# Side-chain swaps in a minibinder against an HK97 gp10 family phage protein

The target was a phage protein of the HK97 gp10 family. Its site comprised an exposed strand edge and the largely hydrophobic faces of neighbouring helices.

Target sequence: MKFNYNIKVTDNTPQLHEALEAWVERVLTIWGMKVQDYAQLLVPTGTADSTGIEGYVGGALKASITYVVSAAQKIVTIGSNLFYSVYVELGTGIFAEKGNGRKTPWVWQDFNGKWHFTRGMAPRPFLRPAVEDHIKELQEIAVREAEKGE

Starting binder, 64 residues: MARRRGRRNVQVLETEDIPLNDEGDSILVIEEEYEDEDGDPVLEANFQLYLIGYVRKIARRFLQ

Co-folded model of the target and the binder:
Amino acid sequence: MKFNYNIKVTDNTPQLHEALEAWVERVLTIWGMKVQDYAQLLVPTGTADSTGIEGYVGGALKASITYVVSAAQKIVTIGSNLFYSVYVELGTGIFAEKGNGRKTPWVWQDFNGKWHFTRGMAPRPFLRPAVEDHIKELQEIAVREAEKGE
Amino acid sequence: MARRRGRRNVQVLETEDIPLNDEGDSILVIEEEYEDEDGDPVLEANFQLYLIGYVRKIARRFLQ
């Protein structure tokens, strides 16, 4: 009768869960680091005057890109909560990818006092290509890390 | 990336389900933007693992 109670072995196999969680944490951490690195390479350099983005500080956006791993949930999240990150990725004004940008031109003054006339900015994706151009590599990493436990 | 609850106006930019093998293991990738509790835009990519085949492999080591 004790063996029939242990029919739930997969639910009560802590060694299995521990090994899986360790592998998941390793893969998600490597993915997080790689996507962060790729995204940081794609962030436009410069400031508001050279990029045409009011308030833009390229070093700040690059530094804001982080990742967070939850091995228990099997998720890694890579992103930025800096307010203009979405404007860089998706564009603004008449060029906004979602079509929801301002339709009329505007002006803004940069830190050096120079005035900029604009109808918006085209998308300059940094996060989506960091993921989508490297999918095969990320896939290979997961497989390769699973095979290391000989 | 905010640890706060209350994501608003979530817009999914891209979703992709990528097989890892023929045994049901896959990656779900979701790229999205939303507003946090302060109304500030956030841009994220989330990777979720589905690992049925790998669980079976590891279980075989414990069950002999």
């Amino acid at each position: 009768m004790k063996f029939n109670y242990n029919i739930k072995v997969t639910d009560n196999t802590p060694q299995l869960h521990e090994a899986l969680e360790a592998w998941v944490e390793r893969v998600l951490t490597i993915w997080g680091m790689k996507v962060q690195d790729y995204a940081q390479l794609l962030v436009p350099t410069g400031t508001a005057d050279s990029t045409g983005i009011e308030g833009y500080v390229g070093g700040a956006l690059k530094a804001s890109i982080t990742y967070v791993v939850s091995a228990a949930q099997k998720i890694v999240t890579i992103g930025s909560n800096l307010f203009y990150s979405v404007y860089v990725e998706l564009g603004t004004g008449i060029f906004a990818e979602k079509g929801n940008g301002r339709k009329t031109p505007w002006v803004w003054q940069d830190f050096n006092g120079k005035w900029h006339f604009t109808r918006g900015m085209a998308p300059r994706p940094f996060l989506r290509p960091a993921v989508e151009d490297h999918i095969k590599e990320l896939q290979e990493i997961a497989v390769r890390e699973a095979e290391k436990g000989e | 990336m905010a640890r706060r609850r209350g994501r608003r106006n979530v817009q999914v930019l891209e979703t992709e389900d990528i097989p890892l093998n023929d045994e049901g293991d896959s990656i779900l990738v979701i790229e999205e933007e939303y507003e946090d509790e302060d109304g500030d835009p956030v841009l994220e990519a989330n990777f979720q693992l589905y690992l049925i085949g790998y669980v079976r492999k590891i279980a075989r080591r414990f069950l002999q």

All structures and binding outcomes were computed, not measured.

At the start, the binder's third strand paired with the target's edge through backbone hydrogen bonds from Leu43, Ala45, Phe47 and Leu49 to target Ser80, Ile78, Val76 and Lys74, respectively. The binder's helix lay against target Leu16, Leu20 and Trp23. Each step applied several binder swaps to the best design so far.

## Step 1: leucine 51 to methionine, phenylalanine 62 to lysine

These swaps were predicted to make the design bind worse. Loop residue Leu51 had touched target Trp23, and helix residue Phe62 had covered target Leu16. The variant could not be placed reliably, but lysine's charge plausibly suited that nonpolar patch poorly.

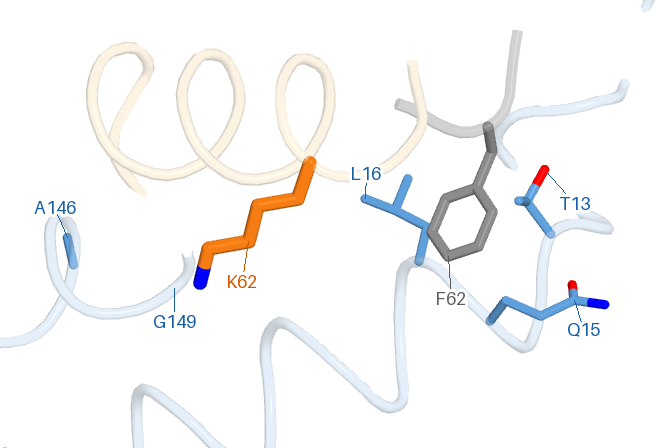
Phenylalanine 62 to lysine, overlaid on the earlier pose, with the old side chain gray, the new one orange and target residues, including Gln15 and Leu16, blue. Each close-up shows one of several predicted models, with close polar atoms joined by dashes; the text goes by what most predictions agree on, which may be fewer bonds.

## Step 2: leucine 13 to glycine, glutamate 31 to aspartate, phenylalanine 62 to tyrosine

Modelling indicated a probable impairment, with no dependable structure. On the first two strands, Leu13 had met target Leu90 and Glu31 had met target Arg128. Shortening both may have removed those contacts, while tyrosine added a hydroxyl near target Leu16.

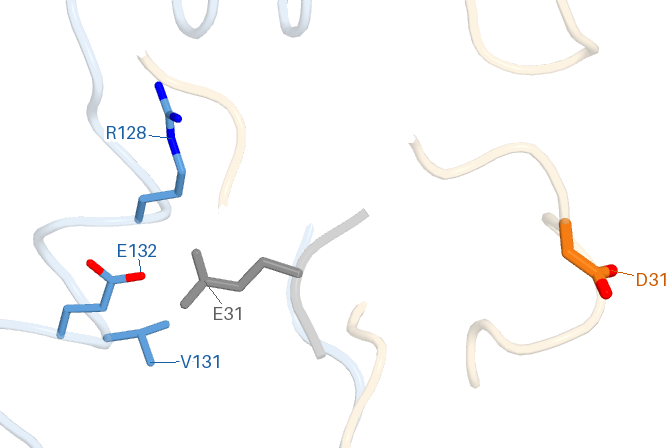
Glutamate 31 to aspartate on the earlier pose, with target Arg128, Val131 and Glu132.

## Step 3: asparagine 46 to threonine, glutamine 48 to asparagine, phenylalanine 62 to arginine

The variant lost predicted affinity, and its placement was uncertain. On the pairing strand, Asn46 had hydrogen-bonded to target Thr77, and Gln48 to the backbone of target Gln73. Shorter replacements might not reach these partners, and arginine brought charge to a hydrophobic contact.

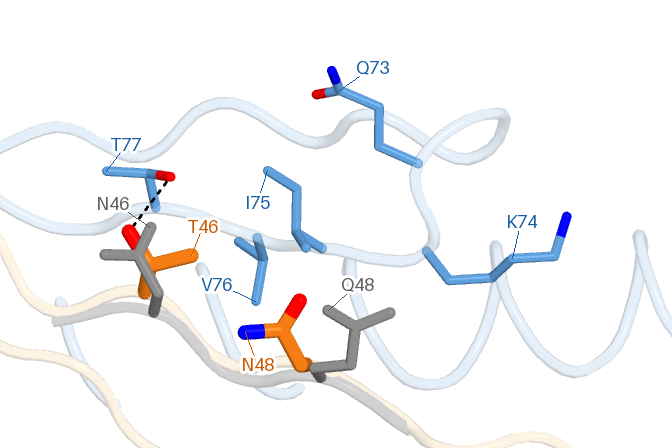
Asparagine 46 to threonine and glutamine 48 to asparagine, with target Gln73 through Thr77.

## Step 4: phenylalanine 47 to tyrosine, phenylalanine 62 to valine

Built into the best design so far, this pair loosened predicted binding. Phe47 had sat among target Val35, Val76, Ile78 and Val131. No trustworthy complex emerged, but burying a hydroxyl there could be costly, and valine offered target Leu16 less surface.

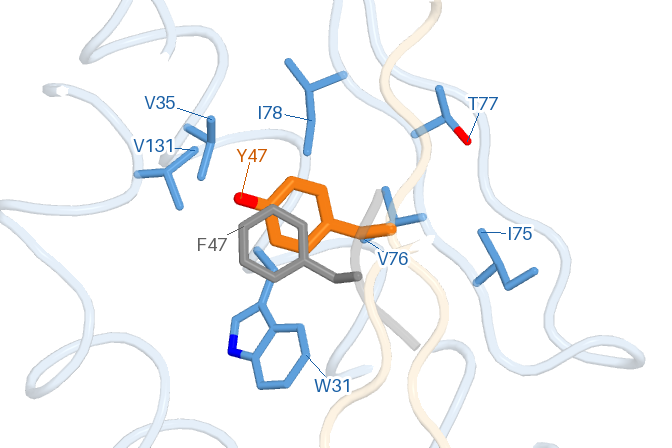
Phenylalanine 47 to tyrosine on the earlier pose, with target Val35, Val76, Ile78 and Val131.

## Step 5: isoleucine 27 to valine, isoleucine 58 to phenylalanine

With these swaps, the complex was expected to form less readily. Ile27 on the second strand had touched target Trp31, and Ile58 in the helix had touched target Leu20. Both replacements remained hydrophobic, and without a reliable structure the contacts did not explain the loss.

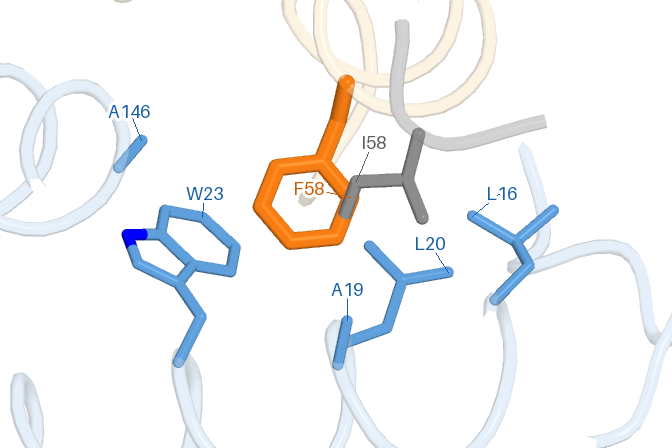
Isoleucine 58 to phenylalanine, with target Ala19, Leu20 and Trp23.

## Step 6: leucine 43 to methionine, phenylalanine 47 to tyrosine, phenylalanine 62 to tyrosine

This combination was predicted to bind worse and had no well-defined arrangement. Leu43 had nestled against target Val86, Glu89, Phe126 and Leu127. A more flexible methionine there, or hydroxyls on two rings in nonpolar surroundings, could have been responsible.

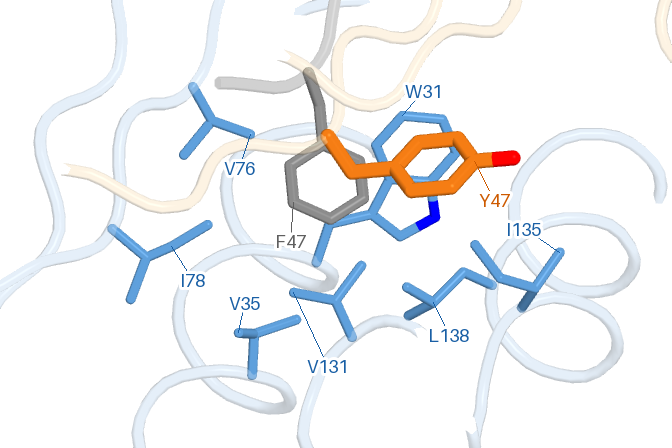
Phenylalanine 47 to tyrosine on the earlier pose, with target Trp31, Val76 and Val131.

## Step 7: glutamate 44 to aspartate, phenylalanine 47 to histidine, glutamine 48 to arginine

The computed result was a probable impairment. Glu44 and Gln48 had rested on target Thr77 and Ile75. The new geometry was unresolved, although polar histidine seemed a poor match for the hydrophobic pocket around binder position 47.

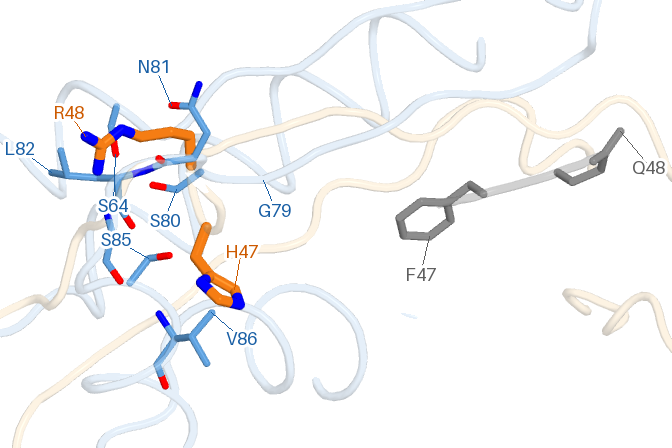
Phenylalanine 47 to histidine and glutamine 48 to arginine on the earlier pose, with target Ser80, Asn81 and Phe83.

## Step 8: leucine 20 to isoleucine, leucine 43 to phenylalanine, tyrosine 54 to tryptophan

Predicted affinity fell, and no credible pose was obtained. The binder's loop residue Leu20 had touched target Gln139, and its helix residue Tyr54 had met target Trp23 and Ala146. Larger side chains at 43 and 54 may have crowded the interface.

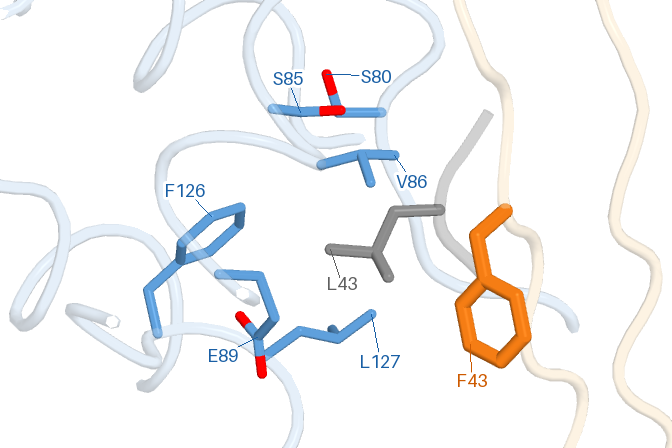
Leucine 43 to phenylalanine on the earlier pose, with target Val86, Phe126 and Leu127.

## Step 9: glutamate 31 to tyrosine, tyrosine 54 to methionine, phenylalanine 62 to leucine

Introduced together, these swaps roughly preserved predicted binding and were not kept. Tyr31 touched target Leu127 as well as Arg128. Met54 retained target Trp23 and exchanged Ala146 for Ala142 and Val143, while Leu62 met target Leu16 and Ala19. Binder Leu20 also reached target Trp31, but Leu43 lost its backbone bond to target Ser80, perhaps offsetting the extra packing.

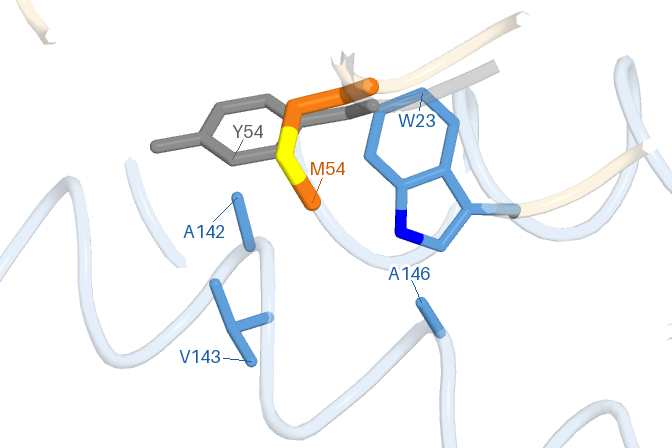
Tyrosine 54 to methionine, with the old binder on the new pose beside target Trp23, Ala142 and Val143.

## Step 10: leucine 13 to glutamine, glutamate 44 to glutamine

The complex was expected to assemble less readily with this pair, and its geometry was doubtful. Gln44 kept the size of the residue that had touched target Thr77 but removed its charge. Polar Gln13 may have been a poorer partner for target Leu90.

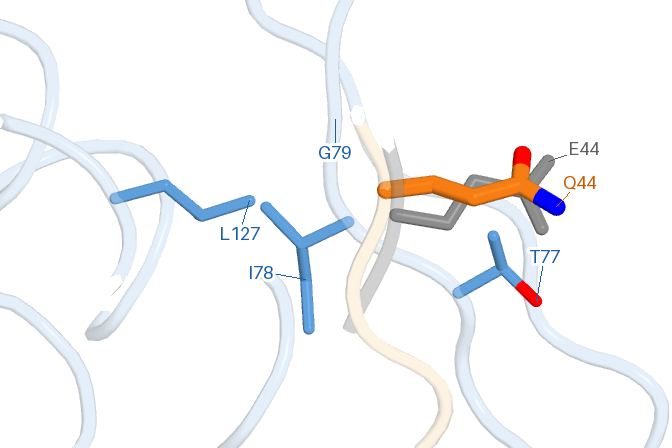
Glutamate 44 to glutamine, with target Thr77, Ile78 and Gly79.

## Step 11: glutamate 14 to phenylalanine, valine 29 to leucine, alanine 45 to glycine

These strand swaps made modelled binding worse and left the pose unsettled. Glu14 had lain near the like charge of target Glu132, and Val29 had lacked a steady contact. Glycine removed the methyl group that met target Leu127 and may have destabilized the pairing strand, outweighing any relief of repulsion.

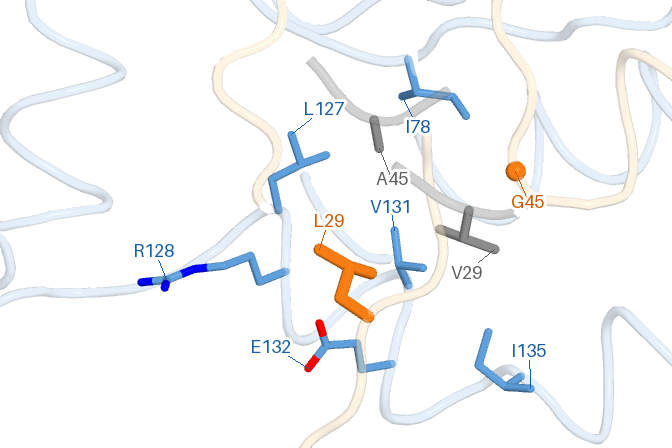
Alanine 45 to glycine and valine 29 to leucine on the earlier pose, with target Ile78, Leu127 and Val131.

## Step 12: leucine 13 to glutamate, isoleucine 58 to histidine

A probable impairment was predicted. Both swaps put polar groups where hydrocarbon side chains had met target leucines, Leu90 and Leu20 respectively. That mismatch was a plausible cause, though the new contacts could not be established.

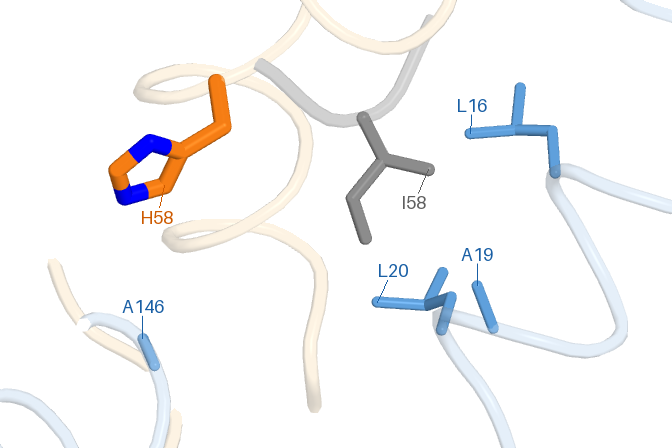
Isoleucine 58 to histidine on the earlier pose, with target Leu16, Ala19 and Leu20.

## Step 13: glutamate 33 to aspartate, proline 41 to methionine, phenylalanine 62 to tyrosine

The variant showed a loss of predicted affinity and no convincing placement. Strand residues Glu33 and Pro41 had touched target Val86 and Phe83. Shorter reach, lost proline rigidity or the hydroxyl near target Leu16 might each have contributed.

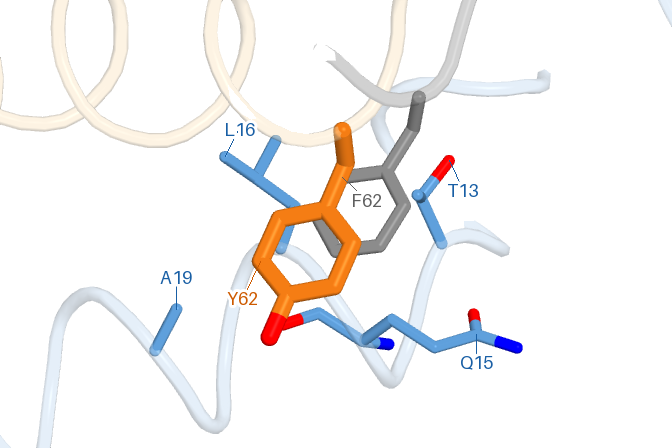
Phenylalanine 62 to tyrosine on the earlier pose, with target Gln15, Leu16 and Ala19.

## Step 14: methionine 1 to glutamine, leucine 20 to tyrosine, phenylalanine 62 to leucine

Added to the best design so far, these swaps loosened computed binding and left the complex ill-defined. Met1 had lain on target Val68 and Thr77. Since Leu62 was tolerated in step 9, the more polar Gln1 or the bulkier Tyr20 near target Gln139 seemed likelier causes.

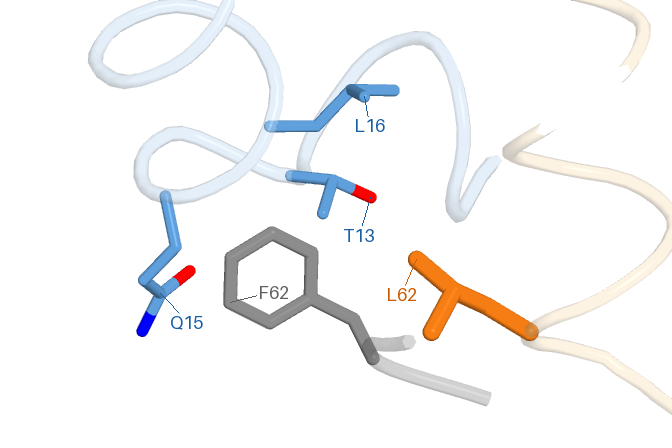
Phenylalanine 62 to leucine on the earlier pose, with target Thr13, Gln15 and Leu16.

## Step 15: glutamine 11 to valine, leucine 49 to serine

This complex was expected to form less readily, so the starting design remained in place. Gln11 had made no persistent contact, whereas Leu49 had leaned on target Leu28 and Trp31. Small, polar serine probably forfeited that packing, although no reliable structure confirmed it.

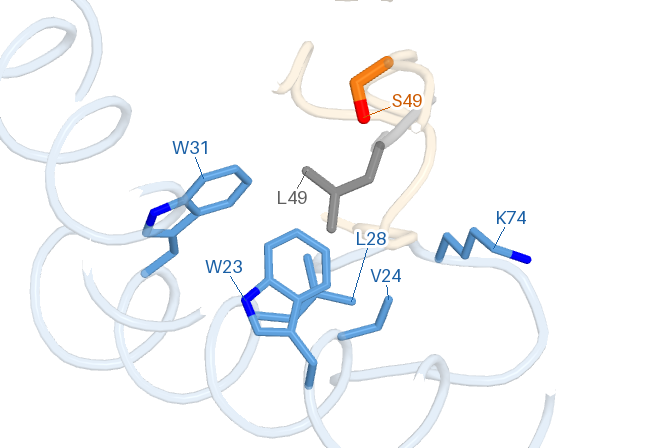
Leucine 49 to serine on the earlier pose, with target Leu28, Trp31 and Lys74.

## Step 16: glutamate 31 to tyrosine, glutamate 33 to valine, isoleucine 58 to phenylalanine

These swaps were predicted to make the design bind far better, and all were carried forward. Where Ile58 had touched only target Leu20, Phe58 also reached Ala19, Trp23 and Ala146. Tyr31 kept target Arg128 and added Val131, and Val33 gave target Val86 a nonpolar neighbour. Elsewhere, Arg61 gained a salt bridge to target Glu150 and Leu51 met target Lys74, while Met1 and Val55 lost target Val68 and Leu20, respectively.

Fuller hydrophobic coverage and the removal of two interface carboxylates probably helped. No single swap could be credited, since Phe58 had accompanied a loss in step 5 and Tyr31 a neutral result in step 9.

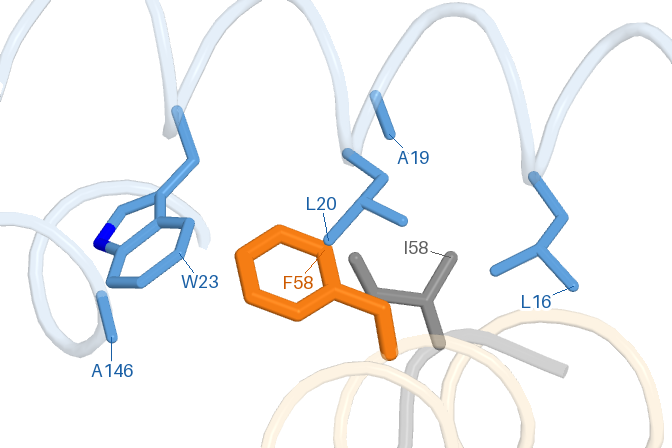
Isoleucine 58 to phenylalanine, with target Ala19, Leu20, Trp23 and Ala146.

## Step 17: isoleucine 27 to leucine, leucine 49 to phenylalanine

Modelling pointed to a large impairment, and the pair was dropped. Leu27 still touched target Trp31. Phe49 gained target Trp23 and Val27 but lost both its packing and its backbone bond with target Lys74. Binder Leu51 also left that lysine, and binder Leu20 left target Ala142. The larger ring may have pried apart the end of the strand pairing.

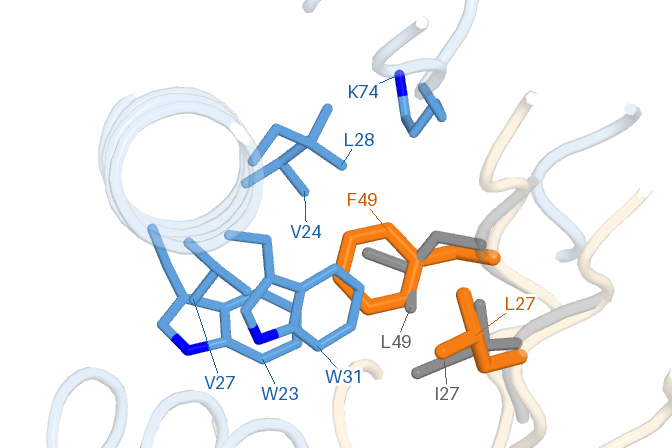
Leucine 49 to phenylalanine and isoleucine 27 to leucine, with target Trp23, Trp31 and Lys74.

## Step 18: isoleucine 27 to valine, phenylalanine 47 to isoleucine

This variant gained predicted affinity and became the best design so far. Ile47 gave up target Leu138 but retained Trp31, Val76, Ile78 and Val131, along with the backbone bond. Binder Val27 stayed on target Trp31. Nearby, Val29 reached target Val131 and Tyr31 hydrogen-bonded to target Glu132, which no longer lay close to binder Glu14. Binder Leu20 lost target Ala142.

The smaller, strand-favoring side chains may have let the sheet settle more closely. Val27 had also been part of the loss in step 5, so its effect could not be separated from its context.

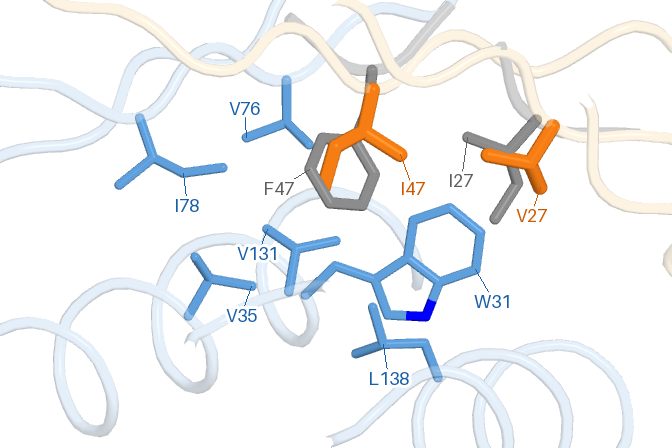
Phenylalanine 47 to isoleucine and isoleucine 27 to valine, with target Trp31, Val76, Ile78 and Val131.

## Step 19: glutamate 14 to arginine, valine 33 to serine, leucine 43 to histidine

Built into the best design so far, these swaps loosened predicted binding and were discarded. The binder adopted a different pose. Arg14 touched target Leu90, whereas Glu14 had formed a salt bridge with target Arg128, albeit near the like charge of target Glu97. Ser33 lost target Val86. His43 touched only that valine, giving up target Ser85, Glu89, Phe126, Leu127 and the backbone bond to Ser80. Polar replacements plausibly failed to anchor this end of the sheet.

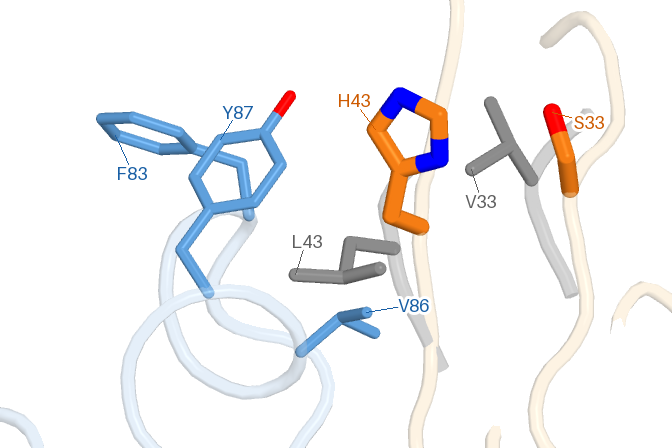
Leucine 43 to histidine and valine 33 to serine, with the old binder on the new pose beside target Phe83, Val86 and Tyr87.

## The resulting design and the target's preferences

The overall best design came from step 18 and was predicted to bind far better than the start, with a confidently modelled interface. It carried the new residues Val27, Tyr31, Val33, Ile47 and Phe58.

Final binder: MARRRGRRNVQVLETEDIPLNDEGDSVLVIYEVYEDEDGDPVLEANIQLYLIGYVRKFARRFLQ

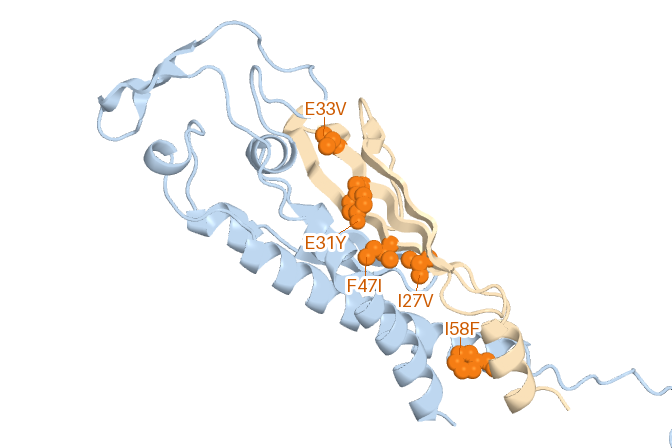
The whole final complex, with the target pale blue, the binder pale orange and side chains differing from the start as orange spheres.

The predictions favored a binder strand paired with the target from Lys74 to Ser80 and anchored by moderately sized aliphatic side chains: leucine at 43 and 49 and isoleucine at 47, with alanine at 45. On the adjacent strand, they favored valines at 27 and 33 against target Trp31 and Val86, and a tyrosine at 31 that could both pack and hydrogen-bond to target Glu132. In the helix, Phe58 and a hydrophobic residue at 62 covered the target patch from Leu16 to Trp23, while Lys57 and Arg61 formed salt bridges with target Glu150.

The predictions disfavored combinations that put polar groups at binder positions 13, 43, 47, 49, 58 or 62, aromatic bulk at 43 or 49, or glycine in the pairing strand. Because no swap was tested alone, these preferences remained inferences. Added hydrophobic contact was favored when the backbone pairing stayed intact.